Scientist: The binder covers a largely nonpolar helical patch, plus nearby strand and loop residues, on a Planctomycetota protein containing a thiamine pyrophosphate enzyme N-terminal TPP-binding domain.

The target is: MFSGEQIVAELTEMGITHIVWLPDSTLGQWESALQDASGMTLVRVCREGEAWAVAMGLELGGAKPLVMIQCTGLFDSGDSLRNALYDYGVPLFAVIGYRNALNPAADDSARTYTEPNLKSWNIEYRLIDSSGKLPELKAHYSTCRQARRPGAVLIAEGRM

The starting 64-residue minibinder is: NLKERRERAIEEVREVIKEFEKKSGGDFLYAVFPHFNGDDDSEELVLYAIDRKTGETTVYRFKV

Predicted structure:
């Protein structure tokens, strides 16, 4: 797993102003670094529907929000994700903690259904499953922003 | 048509956020929820402007 400092450095280069966040055991390792980051606001919400609504409002207000959730939160995003990204065409971006991506032997439905879920929404995504791939976060974000399309990056849980 | 009405509502939301920020000196967040009423096939955007310091919330509604 990348350190919170590594993630903050990438998000800073991307110009992210707000991280719309649900706490979880995987991404929780980054929380103190995200809270302490200058130039960014960590926004804690209680449900993923709220995360997409807050990100939509921030984006419409001219900020540069990023939704940060675990893959089970993607499953919980359903209707709110559809409304923001497709009904209203607001091109939001997510960083998704990918539980058990590096452990294919695990019998974990979260690992099984994460990528099919993104594909069902036609969300262009990149998988970051090794330490050398972290720059793909900024690169994919930039591509999606230029195209005015939604996007996501999956960050594999565990040591790479 | 519906796409045009939704685009108009989004622009109204943008305008209200800009005016709200001019008038307020607080540290604010915004959340936008579409609401659909199946009984009369109506739709609106609901904007919540949330003062981060106090938790006070101002609500704006935009018919689609």
């Amino acid at each position: 797993m990348f350190s919170g400092e590594q993630i903050v450095a990438e998000l800073t280069e991307m110009g992210i102003t707000h991280i719309v966040w649900l706490p979880d055991s995987t991404l929780g390792q980054w929380e103190s670094a995200l809270q302490d980051a200058s130039g960014m606001t960590l926004v804690r919400v209680c449900r993923e529907g709220e995360a997409w609504a807050v990100a939509m409002g921030l984006e419409l207000g001219g900020a540069k929000p990023l939704v940060m959730i675990q893959c089970t939160g993607l499953f919980d995003s359903g209707d709110s994700l559809r409304n923001a990204l497709y009904d209203y065409g607001v091109p939001l971006f997510a960083v998704i903690g990918y539980r058990n991506a590096l452990n294919p032997a695990a019998d974990d439905s979260a690992r099984t259904y994460t990528e099919p879920n993104l594909k069902s929404w036609n969300i262009e995504y990149r998988l970051i499953d090794s330490s050398g791939k972290l720059p793909e976060l900024k690169a994919h974000y930039s591509t999606c922003r230029q195209a005015r399309r939604p996007g996501a990056v999956l960050i594999a849980e565990g040591r790479m | 048509n519906l796409k045009e009405r939704r685009e108009r509502a989004i622009e109204e939301v943008r305008e209200v956020i800009k005016e709200f920020e001019k008038k307020s000196g607080g540290d604010f967040l915004y959340a936008v929820f579409p609401h659909f009423n199946g009984d009369d096939d109506s739709e609106e955007l609901v904007l919540y402007a949330i003062d981060r310091k106090t938790g006070e919330t101002t609500v704006y509604r935009f018919k689609v």

Colleague: All the structures and effects we discuss are computed, so they are plausible but unconfirmed by measurement. Each variant is built on and compared with the reference, the best binder so far.

Scientist: What does I10W/Y30L do? Binder Ile10, in the helix, touches target Leu60 and Tyr88, while Tyr30, in the first strand, covers target Gly57.

Colleague: Predicted binding is much weaker, with no reliable bound arrangement. Tryptophan may crowd its neighbours, or leucine may cover the glycine less well than a flat ring.

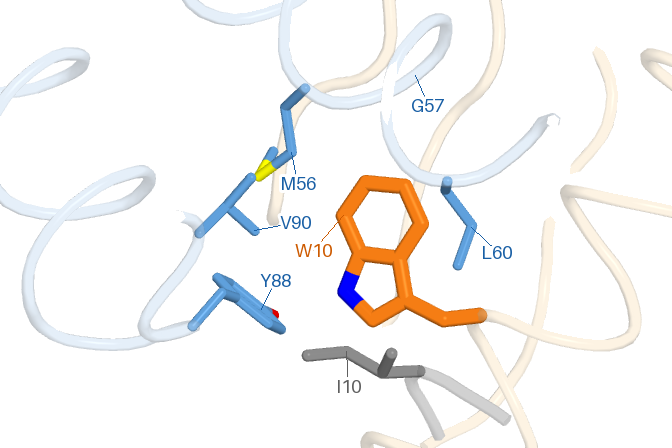
I10W is shown with target Leu60 and Tyr88, the old side chain gray, the new one orange and target residues blue. Dashes in these pictures mark polar contacts in a single prediction; a bond that most other predictions lack is treated as absent in the text.

Scientist: And L29W/Y30Q/F33M/P34T? These first-strand residues meet target Val43, Gly57, Ala53 and the Asn83 and Tyr88 pair, respectively.

Colleague: Modelled binding weakens greatly, and the binder's placement is uncertain. The strand's fit probably suffers, but no single swap can be blamed.

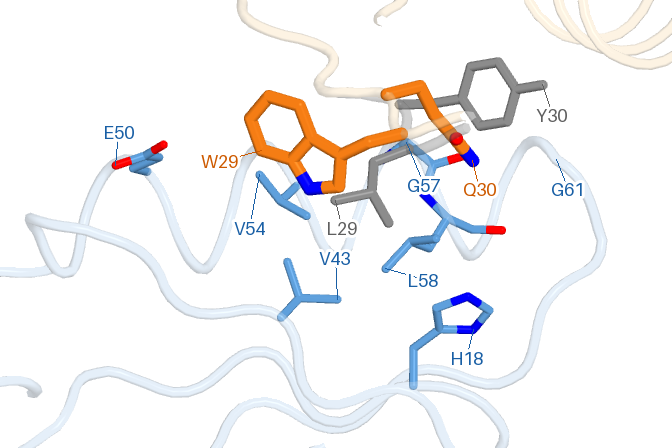
Y30Q and L29W appear with target Val43 and Gly57.

Scientist: In R14Y/L45W, helix residue Arg14 starts against target Leu60, hydrogen-bonded to its backbone, and second-strand Leu45 touches target Tyr88. What happens?

Colleague: Binding is predicted to be far weaker, with no dependable complex. Either ring might be too bulky.

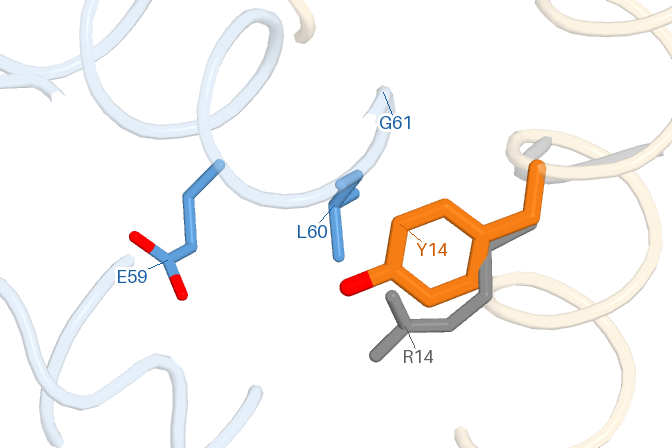
R14Y is overlaid on the reference's pose near target Leu60.

Scientist: What about R6N? Helix residue Arg6 touches target Asp87 and Tyr88, forming a salt bridge with the aspartate and hydrogen-bonding to its backbone.

Colleague: Predicted binding is weaker, and the new contacts are unclear. Short, neutral asparagine probably lacks the reach and charge that suit the aspartate.

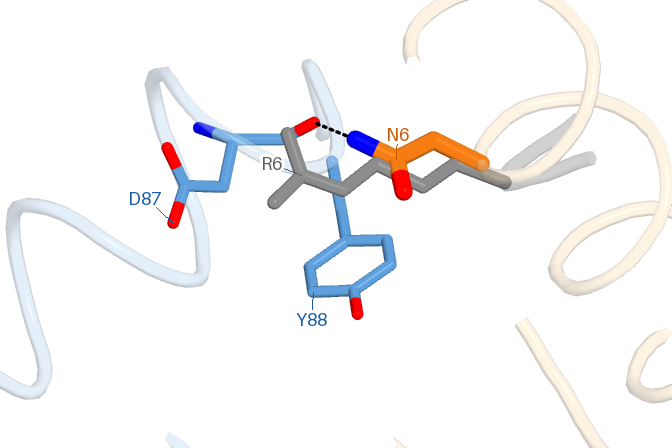
R6N appears with target Asp87 and Tyr88.

Scientist: And A31I/V32F? In the first strand, Ala31 touches target Ala53 and Val54, while Val32 touches target Met56 and shares a backbone hydrogen bond with Ala53.

Colleague: Expected binding is much weaker, without a settled pose. Added bulk could push the strand away from its backbone partner.

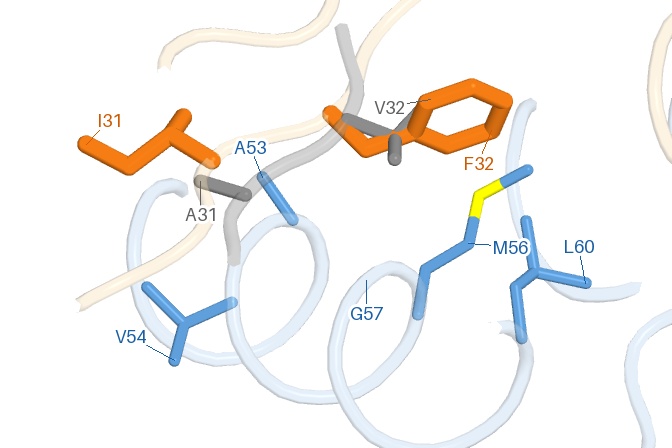
V32F and A31I appear with target Ala53, Val54 and Met56.

Scientist: How does R14K fare, replacing the arginine bonded to target Leu60's backbone?

Colleague: Predicted binding is stronger, making this the reference. Lys14 loses the hydrogen bond but still rests on Leu60, which binder Val32 now reaches too. Perhaps the slimmer lysine lets the surfaces settle together.

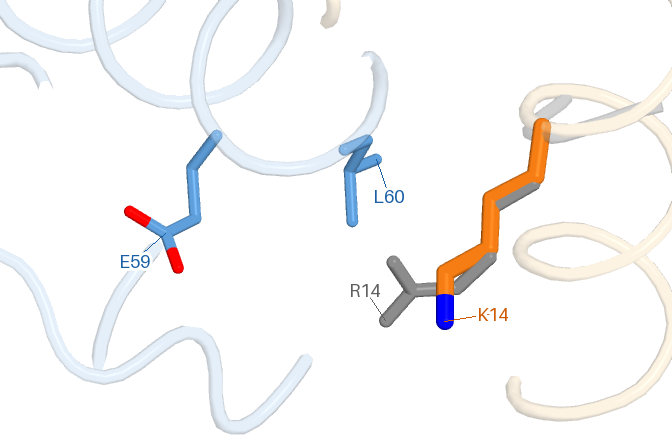
R14K is shown with target Glu59 and Leu60.

Scientist: What of A31D, at the alanine facing target Ala53 and Val54?

Colleague: Computed binding is far weaker. Asp31 keeps the Val54 contact but lies near target Glu50, suggesting charge repulsion. Binder Val32 and Phe33 also lose touch with target Leu60 and Ala53, respectively.

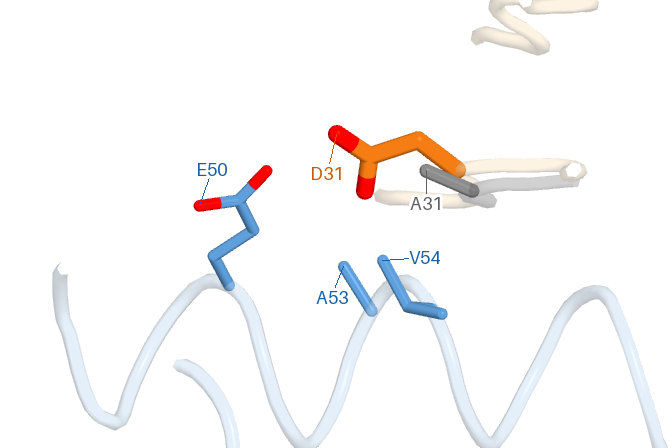
A31D appears with target Glu50, Ala53 and Val54.

Scientist: R6Y/I10M/Y30I/A31L changes helix residues touching target Asp87, Tyr88 and Leu60, and strand residues touching Gly57, Ala53 and Val54. What follows?

Colleague: Much weaker predicted binding, with no trustworthy placement. Helix and strand change together, so the cause stays open.

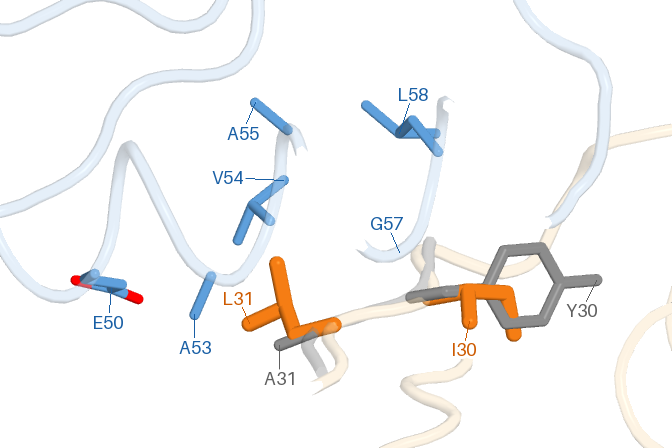
A31L and Y30I are overlaid on the reference's pose near target Ala53, Val54 and Gly57.

Scientist: And R6M/Y30K/A31G/F36L? It revisits three of those contact positions and adds first-strand Phe36, which grazes target Asn83 and Asp87.

Colleague: Modelled binding is again far weaker, and the interface is unresolved. Glycine may loosen the strand, while losing the arginine or tyrosine could cost packing.

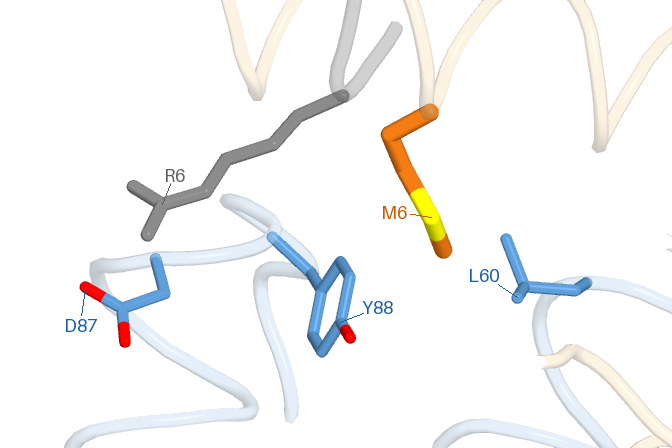
R6M is shown with target Asp87 and Tyr88.

Scientist: How about R6Y/V32Y? Binder Arg6 lies against target Asp87 and Tyr88, and Val32 against target Met56, Gly57 and Leu60.

Colleague: Predicted binding weakens sharply, leaving no convincing pose. Both variants with a ring at position 32 fare poorly, suggesting limited room, though neither isolates that swap.

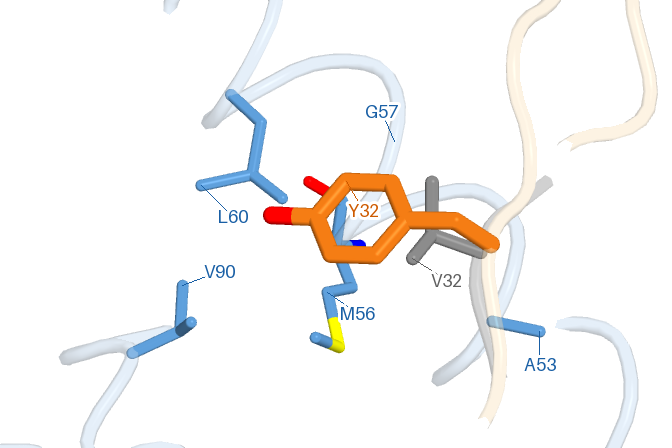
V32Y is overlaid on the reference's pose near target Met56, Gly57 and Leu60.

Scientist: E7Q/V32A changes that same valine, plus helix residue Glu7, which has no lasting target contact. What is the result?

Colleague: Binding is predicted to be stronger, so both swaps join the reference. Ala32 keeps the backbone bond to target Ala53 and the Met56 contact, giving up Gly57 and Leu60. Binder Val13 gains contact with Leu60 as binder Ile17 loses it. A smaller side chain may seat the strand better, but Gln7 could contribute.

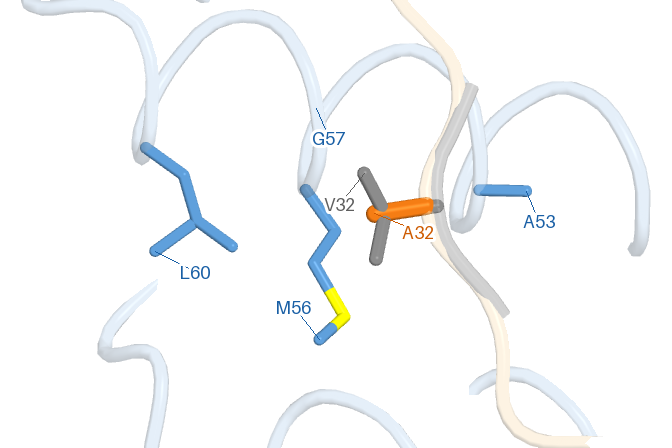
V32A appears with target Ala53, Met56 and Leu60.

Scientist: And L29I, where the leucine touches target Val43?

Colleague: Predicted binding is essentially unchanged, and the reference stays. Isoleucine makes the same contact, probably because it is similarly sized and nonpolar.

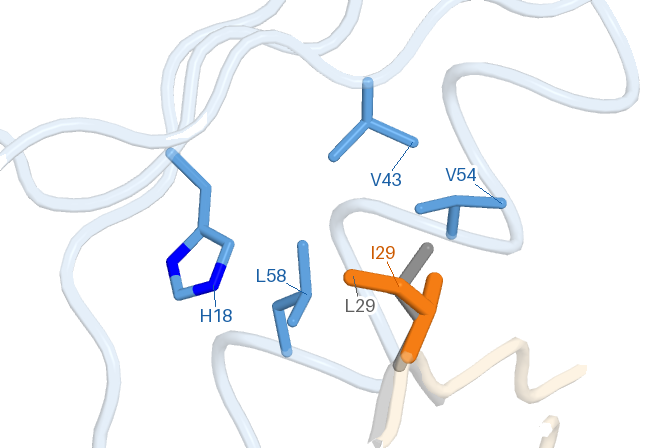
L29I is shown with target His18 and Val43.

Scientist: What about E12K/A31K/F36W/G38E? Binder Ala31 touches target Ala53 and Val54, and Phe36 brushes target Asn83. The binder's helical Glu12 and loop Gly38 make no persistent contact.

Colleague: Modelled binding stays about level, so none is kept. Lys31 retains the alanine's contacts and forms a salt bridge with target Glu50, while binder Ile17 regains target Leu60. The other new residues have no steady partners. Position 31 apparently can accommodate a long, flexible, positive side chain, although gains and losses may cancel here.

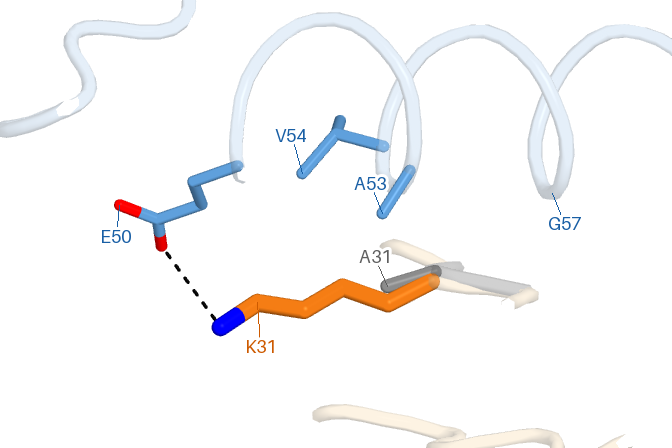
A31K appears with target Glu50, Ala53 and Val54.

Scientist: And K23E/L29I/Y48H/R52M? Binder Leu29 touches target Val43, and loop residue Arg52 skims target Thr41. The binder's helical Lys23 and second-strand Tyr48 lack steady target contacts.

Colleague: Predicted binding strengthens, and all four swaps carry forward. Ile29 still meets Val43, while the others make no sustained contact. The contacts don't explain the gain, and L29I alone makes little difference.

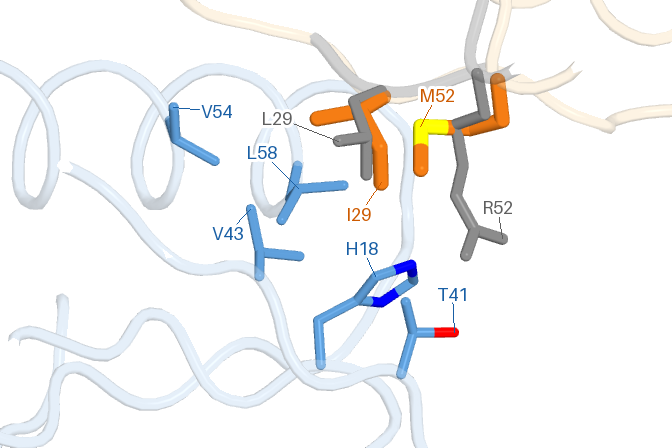
L29I and R52M are shown with target Thr41 and Val43.

Scientist: In K14T/E43K, the helix lysine starts against target Leu60, and second-strand Glu43 hydrogen-bonds to target Tyr88. How does it do?

Colleague: Computed binding is much weaker. Thr14 trades packing on Leu60 for a hydrogen bond to its backbone. Lys43 loses the bond to Tyr88, and binder Pro34 loses that tyrosine too. Disruption around Tyr88 is a plausible cause, though the swaps aren't separated.

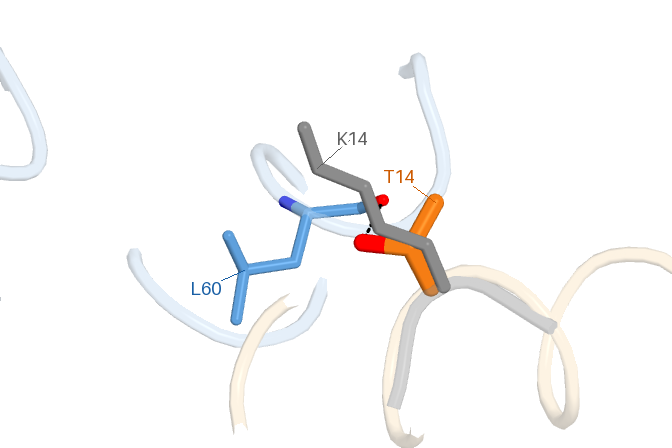
K14T appears with target Leu60.

Scientist: What does K22E do, at a helix position without regular target contact?

Colleague: Predicted binding holds steady, as does the reference. Glu22 also finds no partner, which probably explains why the charge reversal matters little.

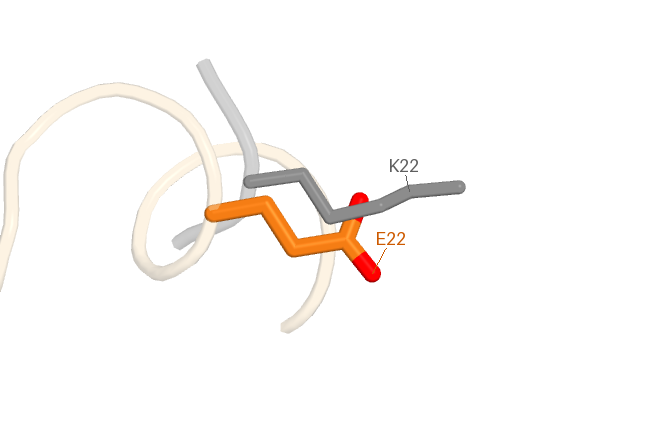
K22E is shown with no target residue close enough to draw.

Scientist: And E12Q/E15Q, at two helix glutamates that likewise lack steady contacts?

Colleague: Expected binding is about the same, so neither is retained. The glutamines don't engage the target either, suggesting these charges contribute little.

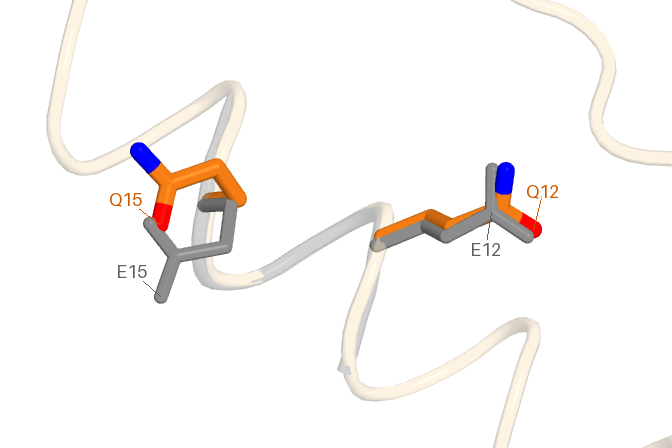
E12Q and E15Q appear with no target residue in drawing range.

Scientist: What about R6L/L45W? Both original residues touch target Tyr88, and Arg6 forms a salt bridge with target Asp87.

Colleague: Predicted binding is far weaker, with no reliable placement. Leucine cannot form the bridge, and tryptophan may crowd the tyrosine.

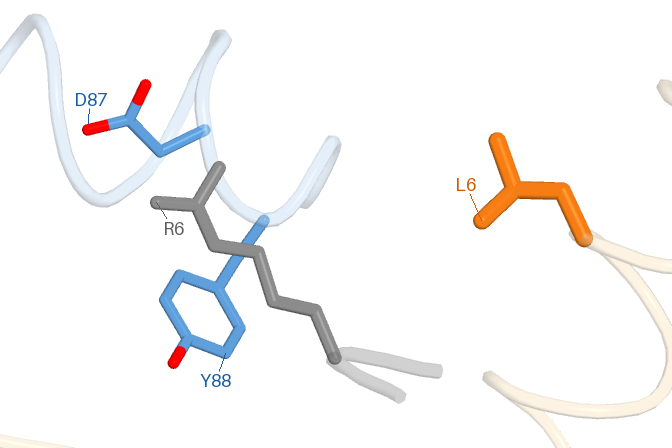
R6L is overlaid on the reference's pose near target Asp87 and Tyr88.

Scientist: And I10R/K14M/Y30N/V64F? The first three positions touch target Tyr88, Leu60 and Gly57, respectively, while the binder's terminal Val64 just reaches Tyr88.

Colleague: Modelled binding is much weaker, and the contacts are uncertain. Burying a charge at position 10 or removing the ring at 30 could be responsible.

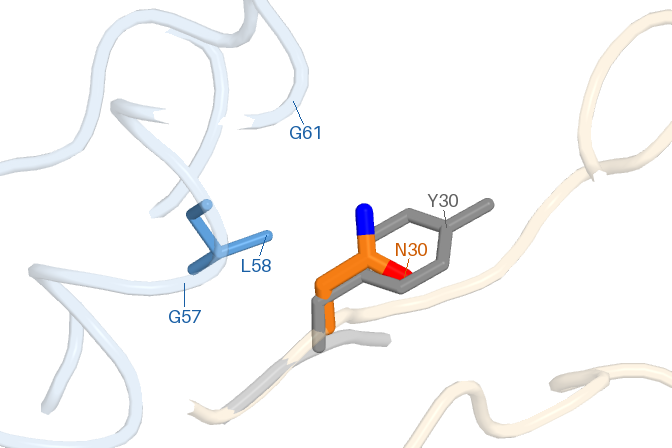
Y30N appears with target Gly57, Leu58 and Gly61.

Scientist: Which design is best overall?

Colleague: The one carrying E7Q/R14K/K23E/L29I/V32A/Y48H/R52M. Its predicted binding is much stronger than the starting design's, and its interface is confidently modelled.

Its sequence is: NLKERRQRAIEEVKEVIKEFEKESGGDFIYAAFPHFNGDDDSEELVLHAIDMKTGETTVYRFKV

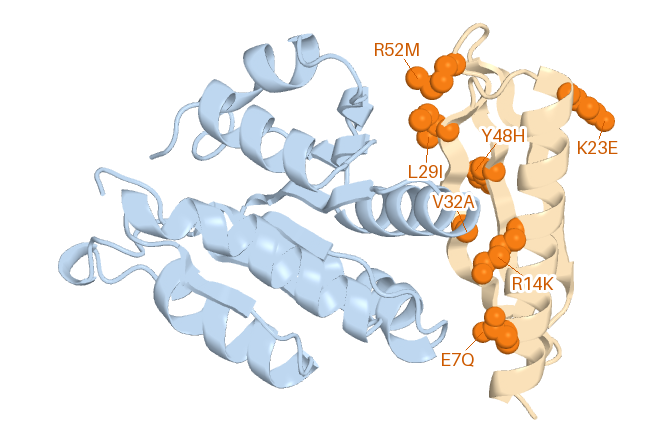
The whole complex shows the target in pale blue and the binder in pale orange, with side chains changed from the start as orange spheres.

Scientist: So what does this target want from a binder?

Colleague: The predictions favor a strand lying close along the target helix, with a small residue at binder position 32 making the backbone bond to target Ala53. Around it, they favor leucine or isoleucine at 29 against target Val43, tyrosine at 30 over Gly57, alanine at 31 and phenylalanine at 33. Lysine at 31 seems tolerable near target Glu50.

The binder helix covers target Leu60 and Gly61 with nonpolar Val13 and Ile17 and the long chain of Lys14, and offers positive Arg6 to target Asp87. Binder Ile10, Pro34 and Leu45 give target Tyr88 nonpolar surroundings, while binder Glu43 supplies a hydrogen bond.

The predictions argue most directly against aspartate at 31 and asparagine at 6. They also disfavor large rings at 10, 32 and 45, and replacing binder Tyr30 or Glu43, although those cautions rest on combined swaps.